The target was a DUF4437 domain-containing protein from Bacteria.

Target sequence: MKRVVAHTRELEWVDGPYPGVKMKVFPSDIESGTYTILLDVPPGARLEQHDEPLNEVFYILSGTVTIEGKACTEGTYYFTPAGMSHGPFETQEGCLILVTKFSR

Starting nanobody, numbered sequentially along the chain: QVQLQESGGGLVQPGGSLRLSCAASGFTVSRALNGWFRQAPGKEREFVAASIEILGATNYADSVKGRFTISTDNAKNTVYLQMNSLNSGDTAVYYCAANKGYELKYRDSEPYDYWGQGTQVTVSS

Computed backbone of the complex, before any changes:
């Protein structure tokens, strides 16, 4: 495993699995099993989620996302254990989310 | 230990479709950076597509976006490149490549540690 220091300006926006959603992928060591991405979720987006194969943390950096009917704003920490179903996620105004996925 | 083997190349008519396969061993494709590159005669190798399956992340060269799709079959540990609406500019040897870590410059060939031997795609009437 290696120490990683990366600023988002060094990363490129790439397409994600949801229409209109873009992401920046931080460098990671595959052996760590840890993945961190920055999600840019456009206004009106709906993210359909099923079971997560990895533990997953969402941290809301800006905007609002509704998760299973509950509004989550800037500063919200949302953790889903591997194998637990969650979603849908919706945003009217758009949001920026830091997402970390990790295995046990 | 790590091996990548391309297959599925061949001769196809303009406007046709072809699916390339990249069978991998020695790592799990769904947890890696996987890329496709191509090299036409007399030209430098160029980026075609890349993905990180576990994240749902994809990126394509502008010249192929909308026509090509990178995907994986995790049960077979295989990466695919579906190529539609082929034209003569797509004629090249296609290489699959992998990096077991994620790199900032995945469009460049230098970050990729592992490469296949290549499969020829020829678009002709």
């Amino acid at each position: 495993m290696k120490r990683v220091v990366a600023h988002t300006r060094e990363l490129e926006w790439v397409d994600g699995p949801y229409p209109g959603v873009k992401m920046k992928v931080f460098p990671s060591d595959i052996e760590s099993g840890t993945y961190t991405i920055l999600l840019d979720v456009p206004p009106g987006a709906r993210l359909e989620q099923h079971d997560e194969p990895l533990n997953e943390v969402f941290y809301i950096l800006s905007g609002t996302v509704t998760i299973e009917g509950k509004a989550c704003t800037e500063g919200t920490y949302y953790f889903t254990p591997a194998g637990m179903s969650h979603g849908p996620f919706e945003t009217q105004e758009g949001c920026l989310i830091l997402v970390t996925k990790f295995s046990r | 230990q790590v091996q990548l083997q391309e297959s599925g190349g061949g001769l196809v008519q303009p406007g046709g479709s072809l699916r390339l396969s990249c069978a991998a061993s020695g790592f799990t494709v769904s947890r890696a950076l996987n890329g496709w590159f191509r090299q036409a005669p007399g030209k430098e190798r160029e980026f075609v597509a890349a993905s990180i399956e576990i994240l749902g992340a994809t990126n394509y060269a502008d010249s192929v976006k909308g026509r090509f799709t990178i995907s994986t079959d995790n049960a077979k540990n295989t990466v695919y490149l579906q190529m539609n609406s082929l034209n003569s500019g797509d004629t090249a040897v296609y290489y699959c490549a992998a990096n077991k870590g994620y790199e900032l410059k995945y469009r460049d060939s230098e970050p990729y540690d592992y490469w296949g031997q290549g499969t020829q795609v020829t678009v002709s009437s």

All structures and binding outcomes here came from computational prediction rather than measurement.

In step 1, the p.Ile52Tyr/p.Gly56Asp/p.Ala57Ser variant's predicted grip on the target was far looser than that of the starting design, which stayed the baseline. All three CDR2 residues had made only light contact: Ile52 with target Val25, Gly56 with target Asp15 to Pro17, and Ala57 with target Val14, Asp15, Met23 and Val25. The variant had no reliable binding pose. Larger, more polar side chains may have crowded this surface.

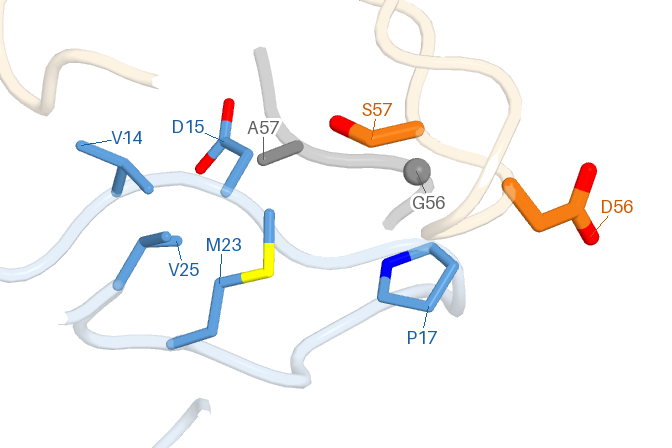
Binder p.Gly56Asp/p.Ala57Ser near target Val14, Asp15, Pro17, Met23 and Val25, with old side chains gray, new ones orange and target residues blue. In every panel, a dashed line is a polar contact in that particular model; a bond that most other predictions lack is treated as absent in the text.

For step 2, think of p.Arg31Tyr/p.Leu55Asp/p.Ala57Asp as a large predicted downgrade to binding. Binder Arg31, in CDR1, had only grazed the target, but Leu55 in CDR2 had rested against target Val25, Tyr35 and Ile37. The variant could not be placed with confidence. Burying carboxylates against nonpolar groups is costly, which may have counted against both aspartates.

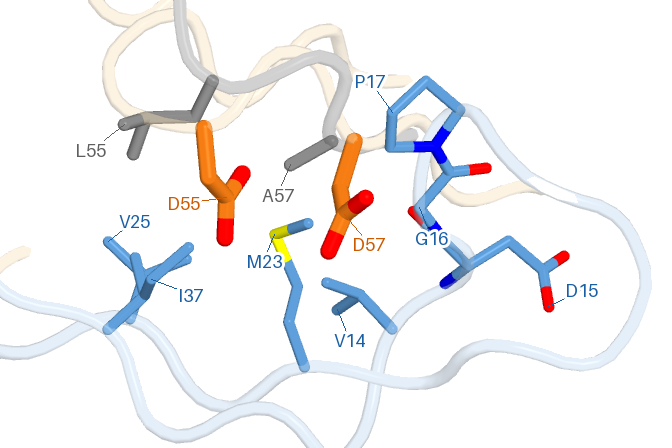
Binder p.Leu55Asp/p.Ala57Asp, laid onto the earlier design's pose, near target Val14, Asp15, Met23, Val25 and Ile37.

In step 3, the computed effect of p.Ala57Leu/p.Gly101Gln/p.Leu104Arg on affinity was strongly detrimental. In CDR3, Gly101 had brushed target Ser28 and Ile30, and Leu104 had leaned on target Pro27. No dependable pose emerged. Every substitution added bulk, so crowding was plausible, though no single position could be blamed.

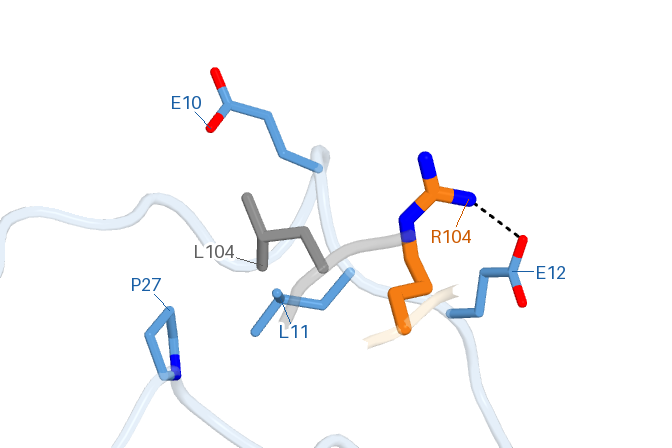
Binder p.Leu104Arg near target Glu10, Leu11, Glu12 and Pro27.

In step 4, the p.Gly101Pro/p.Tyr102Val/p.Tyr106Met variant's modelled grip was much looser than before. Binder Tyr102 had lain against target Ser28 and shared a backbone hydrogen bond with it, while Tyr106 had hydrogen-bonded to target Glu12 and covered target Val14. The variant's placement was uncertain. Removing both aromatic rings while stiffening the backbone with proline may have undone the fit of CDR3.

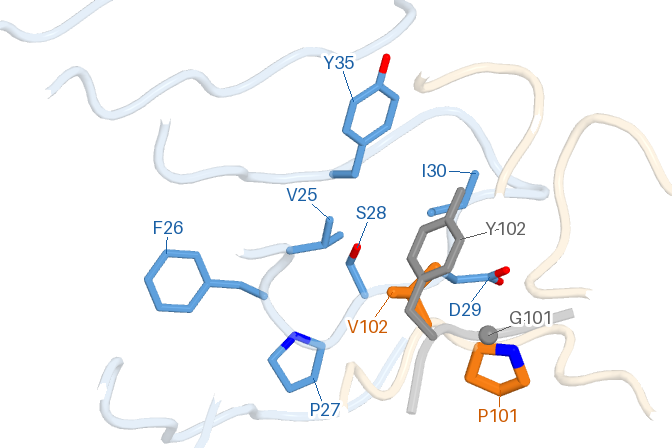
Binder p.Gly101Pro/p.Tyr102Val beside target Val25 to Ile30 and Tyr35.

For step 5, think of p.Leu55Ile/p.Ala57Arg/p.Lys100Trp as a major downgrade in predicted binding. Lys100, in CDR3, had met target Ile30 through both packing and a backbone hydrogen bond. No trustworthy complex was obtained. Isoleucine kept binder position 55 hydrophobic but changed its branching, and arginine and tryptophan both demanded more room; any of these could have contributed.

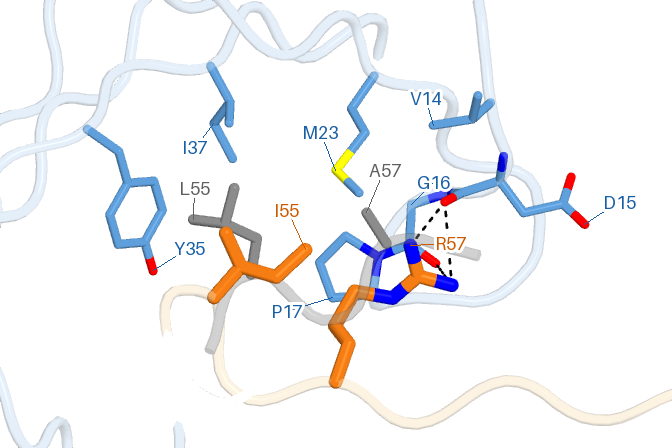
Binder p.Leu55Ile/p.Ala57Arg near target Val14 to Pro17, Met23, Tyr35 and Ile37.

In step 6, the expected effect of p.Ile54Leu/p.Thr58Val/p.Tyr102Arg on affinity was severely detrimental. In CDR2, Ile54 had nestled against target Tyr35 and Leu54, and the backbone of Thr58 had hydrogen-bonded to that of target Asp15. The binding mode became unclear. Trading the binder's Tyr102 ring for a flexible cation was the biggest chemical change, but its effect was not isolated.

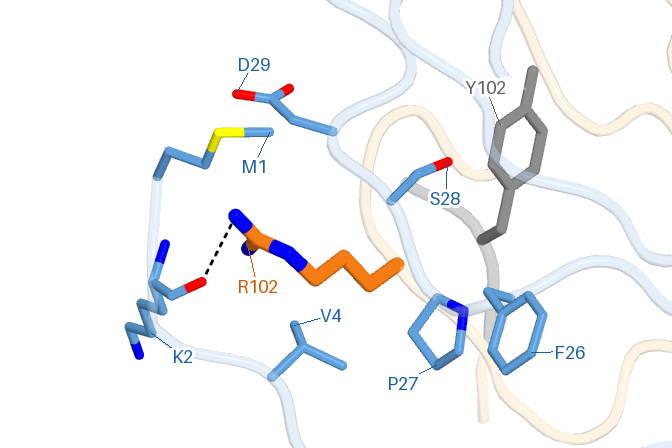
Binder p.Tyr102Arg near target Met1, Lys2, Val4 and Phe26 to Asp29.

In step 7, the p.Arg31Lys/p.Ala57Val/p.Tyr102Trp variant's computed grip was far looser than the baseline's, with no credible pose. Each substitution preserved chemical class, yet valine added branching near target Met23 and Val25, and tryptophan enlarged the ring beside target Ser28. Shape may therefore have mattered as much as chemistry.

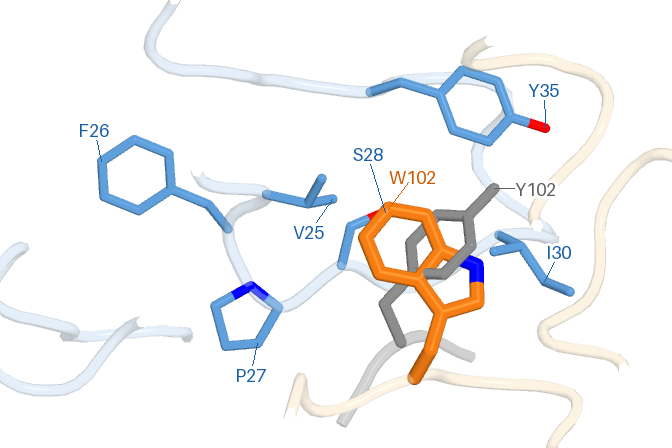
Binder p.Tyr102Trp near target Val25 to Ser28, Ile30 and Tyr35.

For step 8, think of p.Leu55His/p.Gly56Ala/p.Lys100Pro as a steep predicted downgrade. The variant found no well-defined position on the target. Histidine brought polarity to the binder site facing target Val25, Tyr35 and Ile37, alanine removed glycine's backbone freedom, and proline might have disturbed the backbone pairing with target Ile30. Their separate costs were unknown.

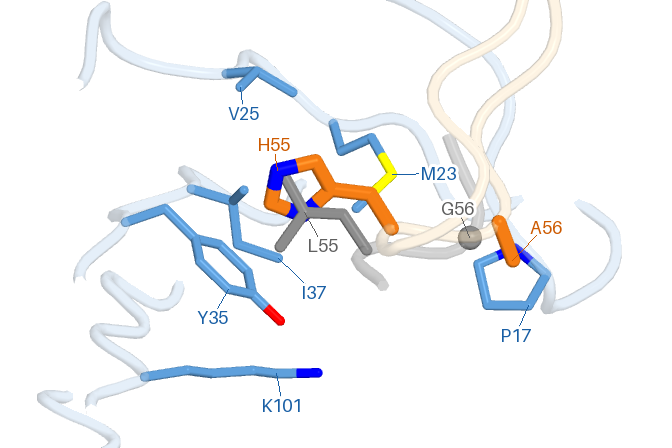
Binder p.Leu55His/p.Gly56Ala near target Pro17, Met23, Val25, Tyr35 and Ile37.

In step 9, the modelled effect of p.Ile54Phe on affinity was strongly detrimental. This substitution alone left the nanobody without a reliable pose. Since phenylalanine is also hydrophobic, the likely difficulty was fitting a broad, rigid ring where isoleucine had met target Tyr35 and Leu54.

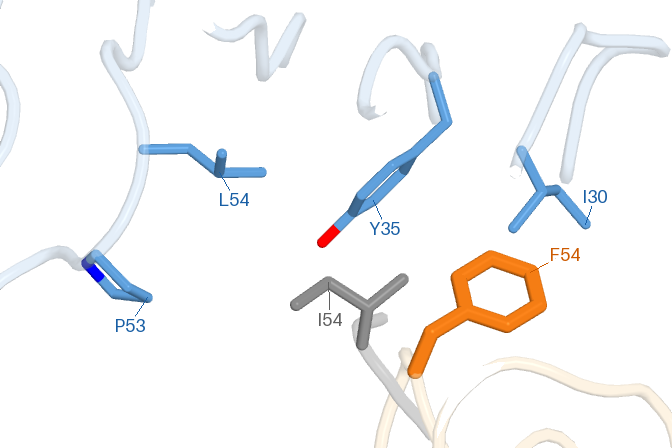
Binder p.Ile54Phe near target Ile30, Tyr35, Pro53 and Leu54.

In step 10, the p.Thr58Asn variant's predicted grip was much looser than before, and its pose was uncertain. The old hydrogen bond to target Asp15 used only backbone atoms, which asparagine also has, so the contacts did not explain the loss. Threonine may have helped hold the binder's backbone in position.

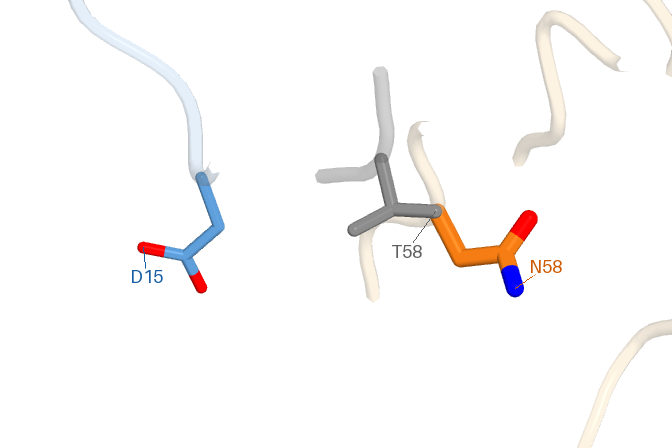
Binder p.Thr58Asn beside target Asp15.

For step 11, think of p.Tyr102His as a downgrade to predicted binding. Histidine gave up tyrosine's packing and backbone bond with target Ser28 and lay against target Lys2 instead. Binder Ile52 gained contact with target Ile30, but target Glu12 lost both its hydrogen bond to binder Tyr106 and its salt bridge to binder Arg107. The smaller ring apparently unsettled CDR3 beyond its own site, and the starting design remained the baseline.

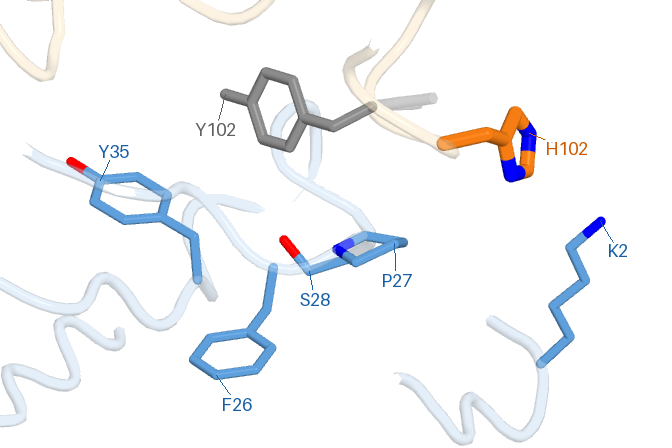
Binder p.Tyr102His near target Lys2, Phe26, Pro27, Ser28 and Tyr35.

In step 12, the computed effect of p.Tyr106Trp on affinity was beneficial. Tryptophan surrendered tyrosine's hydrogen bond to target Glu12 but kept the contact with target Val14 and reached target Val25. Binder Asn59 now hydrogen-bonded to that glutamate. The larger ring probably helped by covering more hydrophobic surface while the carboxylate found another partner. This variant became the baseline.

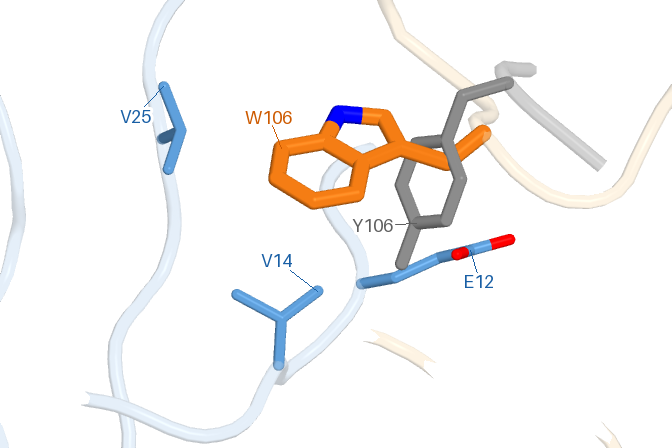
Binder p.Tyr106Trp with target Glu12, Val14 and Val25.

In step 13, the p.Arg31Phe/p.Tyr102Phe/p.Leu104Val variant's expected grip was looser than the new baseline's. At binder position 31, a backbone-mediated hydrogen bond with target Tyr35 gave way to packing. Binder Tyr102 had touched target Val4 and Pro27 in this baseline; phenylalanine added target Lys2, Ser28 and Asp29. Binder Val104 kept target Pro27 and added Leu11. Broader contact was not enough, perhaps because a hydrogen bond was lost and a nonpolar ring faced polar groups.

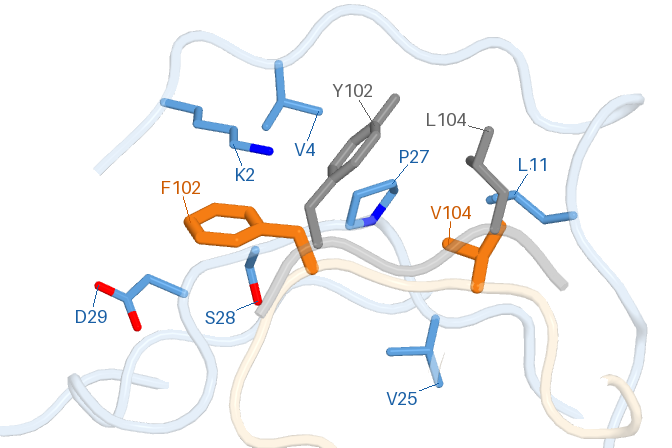
Binder p.Tyr102Phe/p.Leu104Val near target Lys2, Val4, Leu11 and Pro27 to Asp29.

For step 14, think of p.Leu104Phe as a roughly neutral substitution for predicted binding. Phenylalanine retained target Pro27 and reached target Ala6, Glu10 and Leu11, while binder Tyr102 lost target Val4. The gains and the loss may have cancelled, or packing here may have counted for little. The baseline kept its leucine.

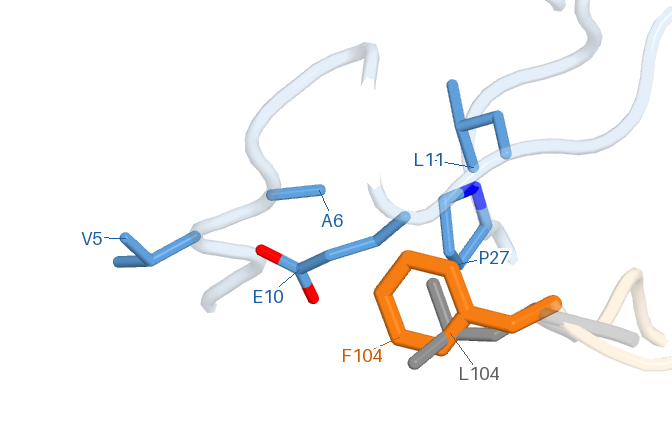
Binder p.Leu104Phe near target Ala6, Glu10, Leu11 and Pro27.

In step 15, the modelled effect of p.Gly56Asp on affinity was detrimental. Where glycine had skimmed target Asp15 to Pro17, aspartate pressed against Pro17, and binder Ala57 lost its contact with target Met23. A charged side chain near an acidic target loop may have displaced this part of CDR2. The substitution, also present in step 1, was thus unfavorable by itself and was not kept.

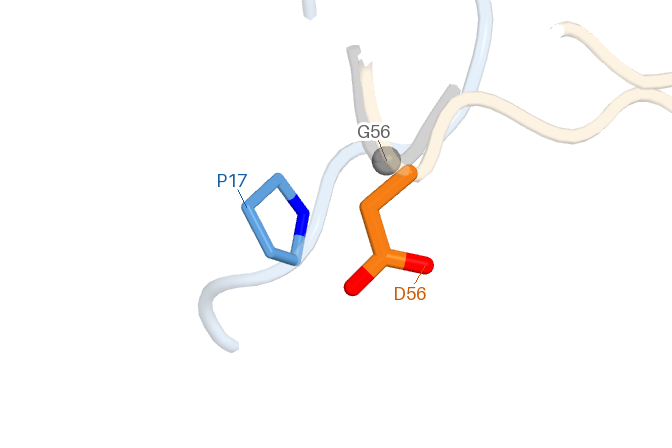
Binder p.Gly56Asp beside target Pro17.

In step 16, the p.Asn99Thr/p.Lys100Thr/p.Leu104Gly variant's predicted grip was tighter than before. Binder position 99 went from no steady contact to grazing target Ile30. Thr100 kept the backbone bond to target Ile30 but shifted its packing to target Glu31, and Gly104 only brushed target Leu11 and Pro27. Binder Ile52 gained target Ile30, while Tyr102 left target Val4, settled against target Val25 and hydrogen-bonded to its backbone. Smaller side chains may have let CDR3 seat better, though no substitution could be credited alone. All three joined Trp106 in the baseline.

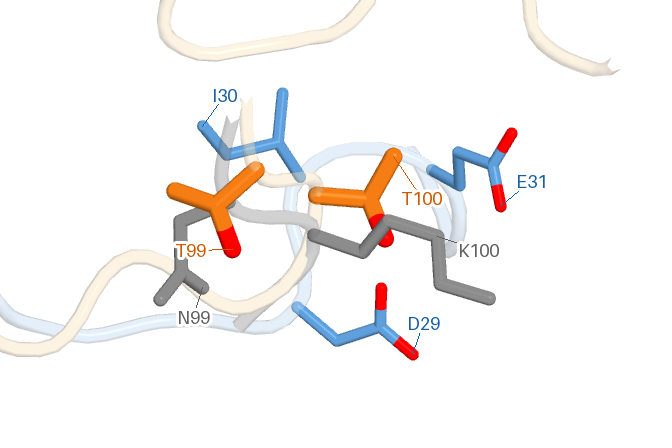
Binder p.Asn99Thr/p.Lys100Thr near target Asp29, Ile30 and Glu31.

For step 17, think of p.Gly101Ser/p.Glu103Tyr/p.Asp108Ser as a computed downgrade to binding. In CDR3, Ser101 lost glycine's light touch on target Ser28, and position 108 had no steady contact before or after. Tyr103 lay against target Val25, Ser28 and Ile30, whereas glutamate had only grazed target Pro27. Binder Gly104 and Trp106 gained backbone-mediated bonds with target Glu12, and Ile52 gained target Val25. However, binder Leu55 lost target Ile37, Asn59 its bond to target Glu12, and Thr100 its bond to target Ile30. The loops seemed to have shifted at the expense of better contacts, and the baseline stood.

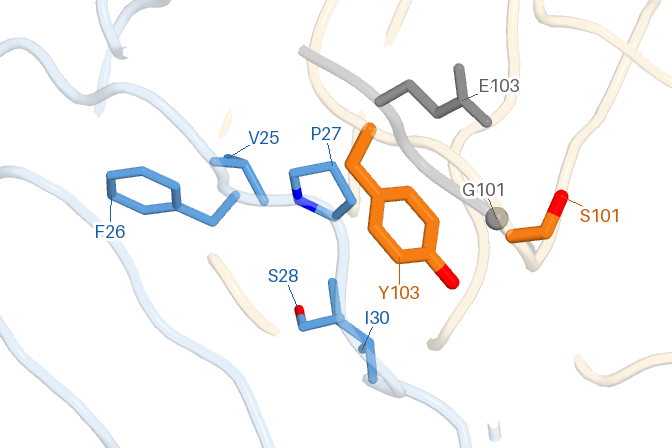
Binder p.Gly101Ser/p.Glu103Tyr near target Val25 to Ser28 and Ile30, with the old binder laid onto the new pose.

In step 18, the expected effect of p.Thr100Pro/p.Tyr102Arg/p.Gly104Arg on affinity was detrimental. Binder Pro100, lacking an amide hydrogen, kept target Glu31 but lost the backbone bond to target Ile30. Arg102 made only glancing contacts in place of tyrosine's extensive packing and hydrogen bonds. Arg104 formed a salt bridge with target Glu10, bonded to the backbone of target Val5 and rested on target Leu11 and Pro27. Meanwhile, binder Ile52 lost target Ile30, and target Glu12 lost both Trp106's packing and Arg107's salt bridge. The new contacts apparently could not repay these losses.

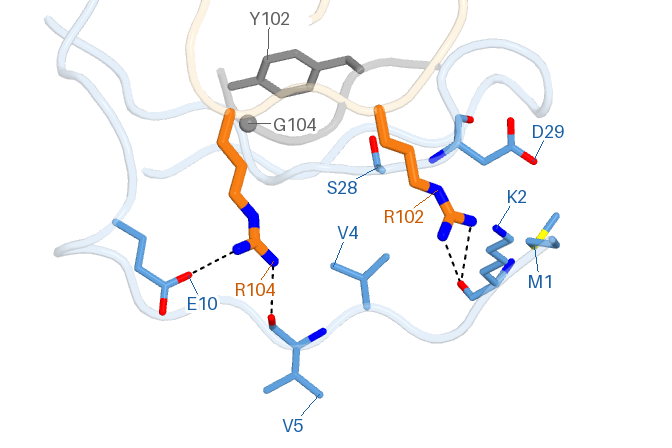
Binder p.Tyr102Arg/p.Gly104Arg near target Lys2, Val4, Val5, Glu10, Ser28 and Asp29.

The best design overall was the step 16 baseline, p.Asn99Thr/p.Lys100Thr/p.Leu104Gly/p.Tyr106Trp. It was predicted to bind far better than the start, with a confidently modelled interface.

Final sequence: QVQLQESGGGLVQPGGSLRLSCAASGFTVSRALNGWFRQAPGKEREFVAASIEILGATNYADSVKGRFTISTDNAKNTVYLQMNSLNSGDTAVYYCAATTGYEGKWRDSEPYDYWGQGTQVTVSS

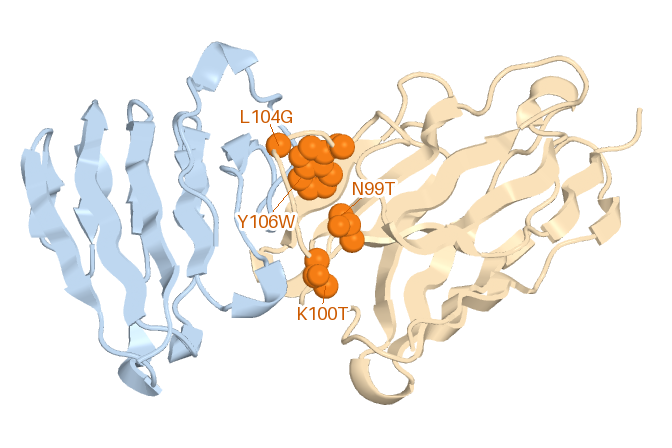
The whole final complex, with the target pale blue, the binder pale orange and side chains that differ from the start as orange spheres.

Against this target, the predictions favored a compact, largely hydrophobic CDR2: Ile52 on target Ile30, Ile54 on target Tyr35, Leu55 on target Val25, Tyr35 and Ile37, and a small Ala57 on target Met23. They also favored glycine at binder position 56, Thr58 paired with the backbone of target Asp15, and a polar Asn59 bonded to target Glu12.

In CDR3, they favored Thr100 paired with the backbone of target Ile30, Tyr102 spanning target Val25 to Ser28 and Ile30, the large Trp106 ring over target Val14 and Val25, and a positive Arg107 opposite target Glu12. Binder position 104 did not appear to need bulk. The clearest changes to avoid were phenylalanine at binder position 54, aspartate at 56, asparagine at 58 and histidine at 102. Every variant that replaced binder Leu55, Ala57, Gly101 or Tyr102 also fared worse, although nearly all carried other substitutions. Extra contacts did not help predicted binding when they displaced the established hydrogen bonds and hydrophobic packing.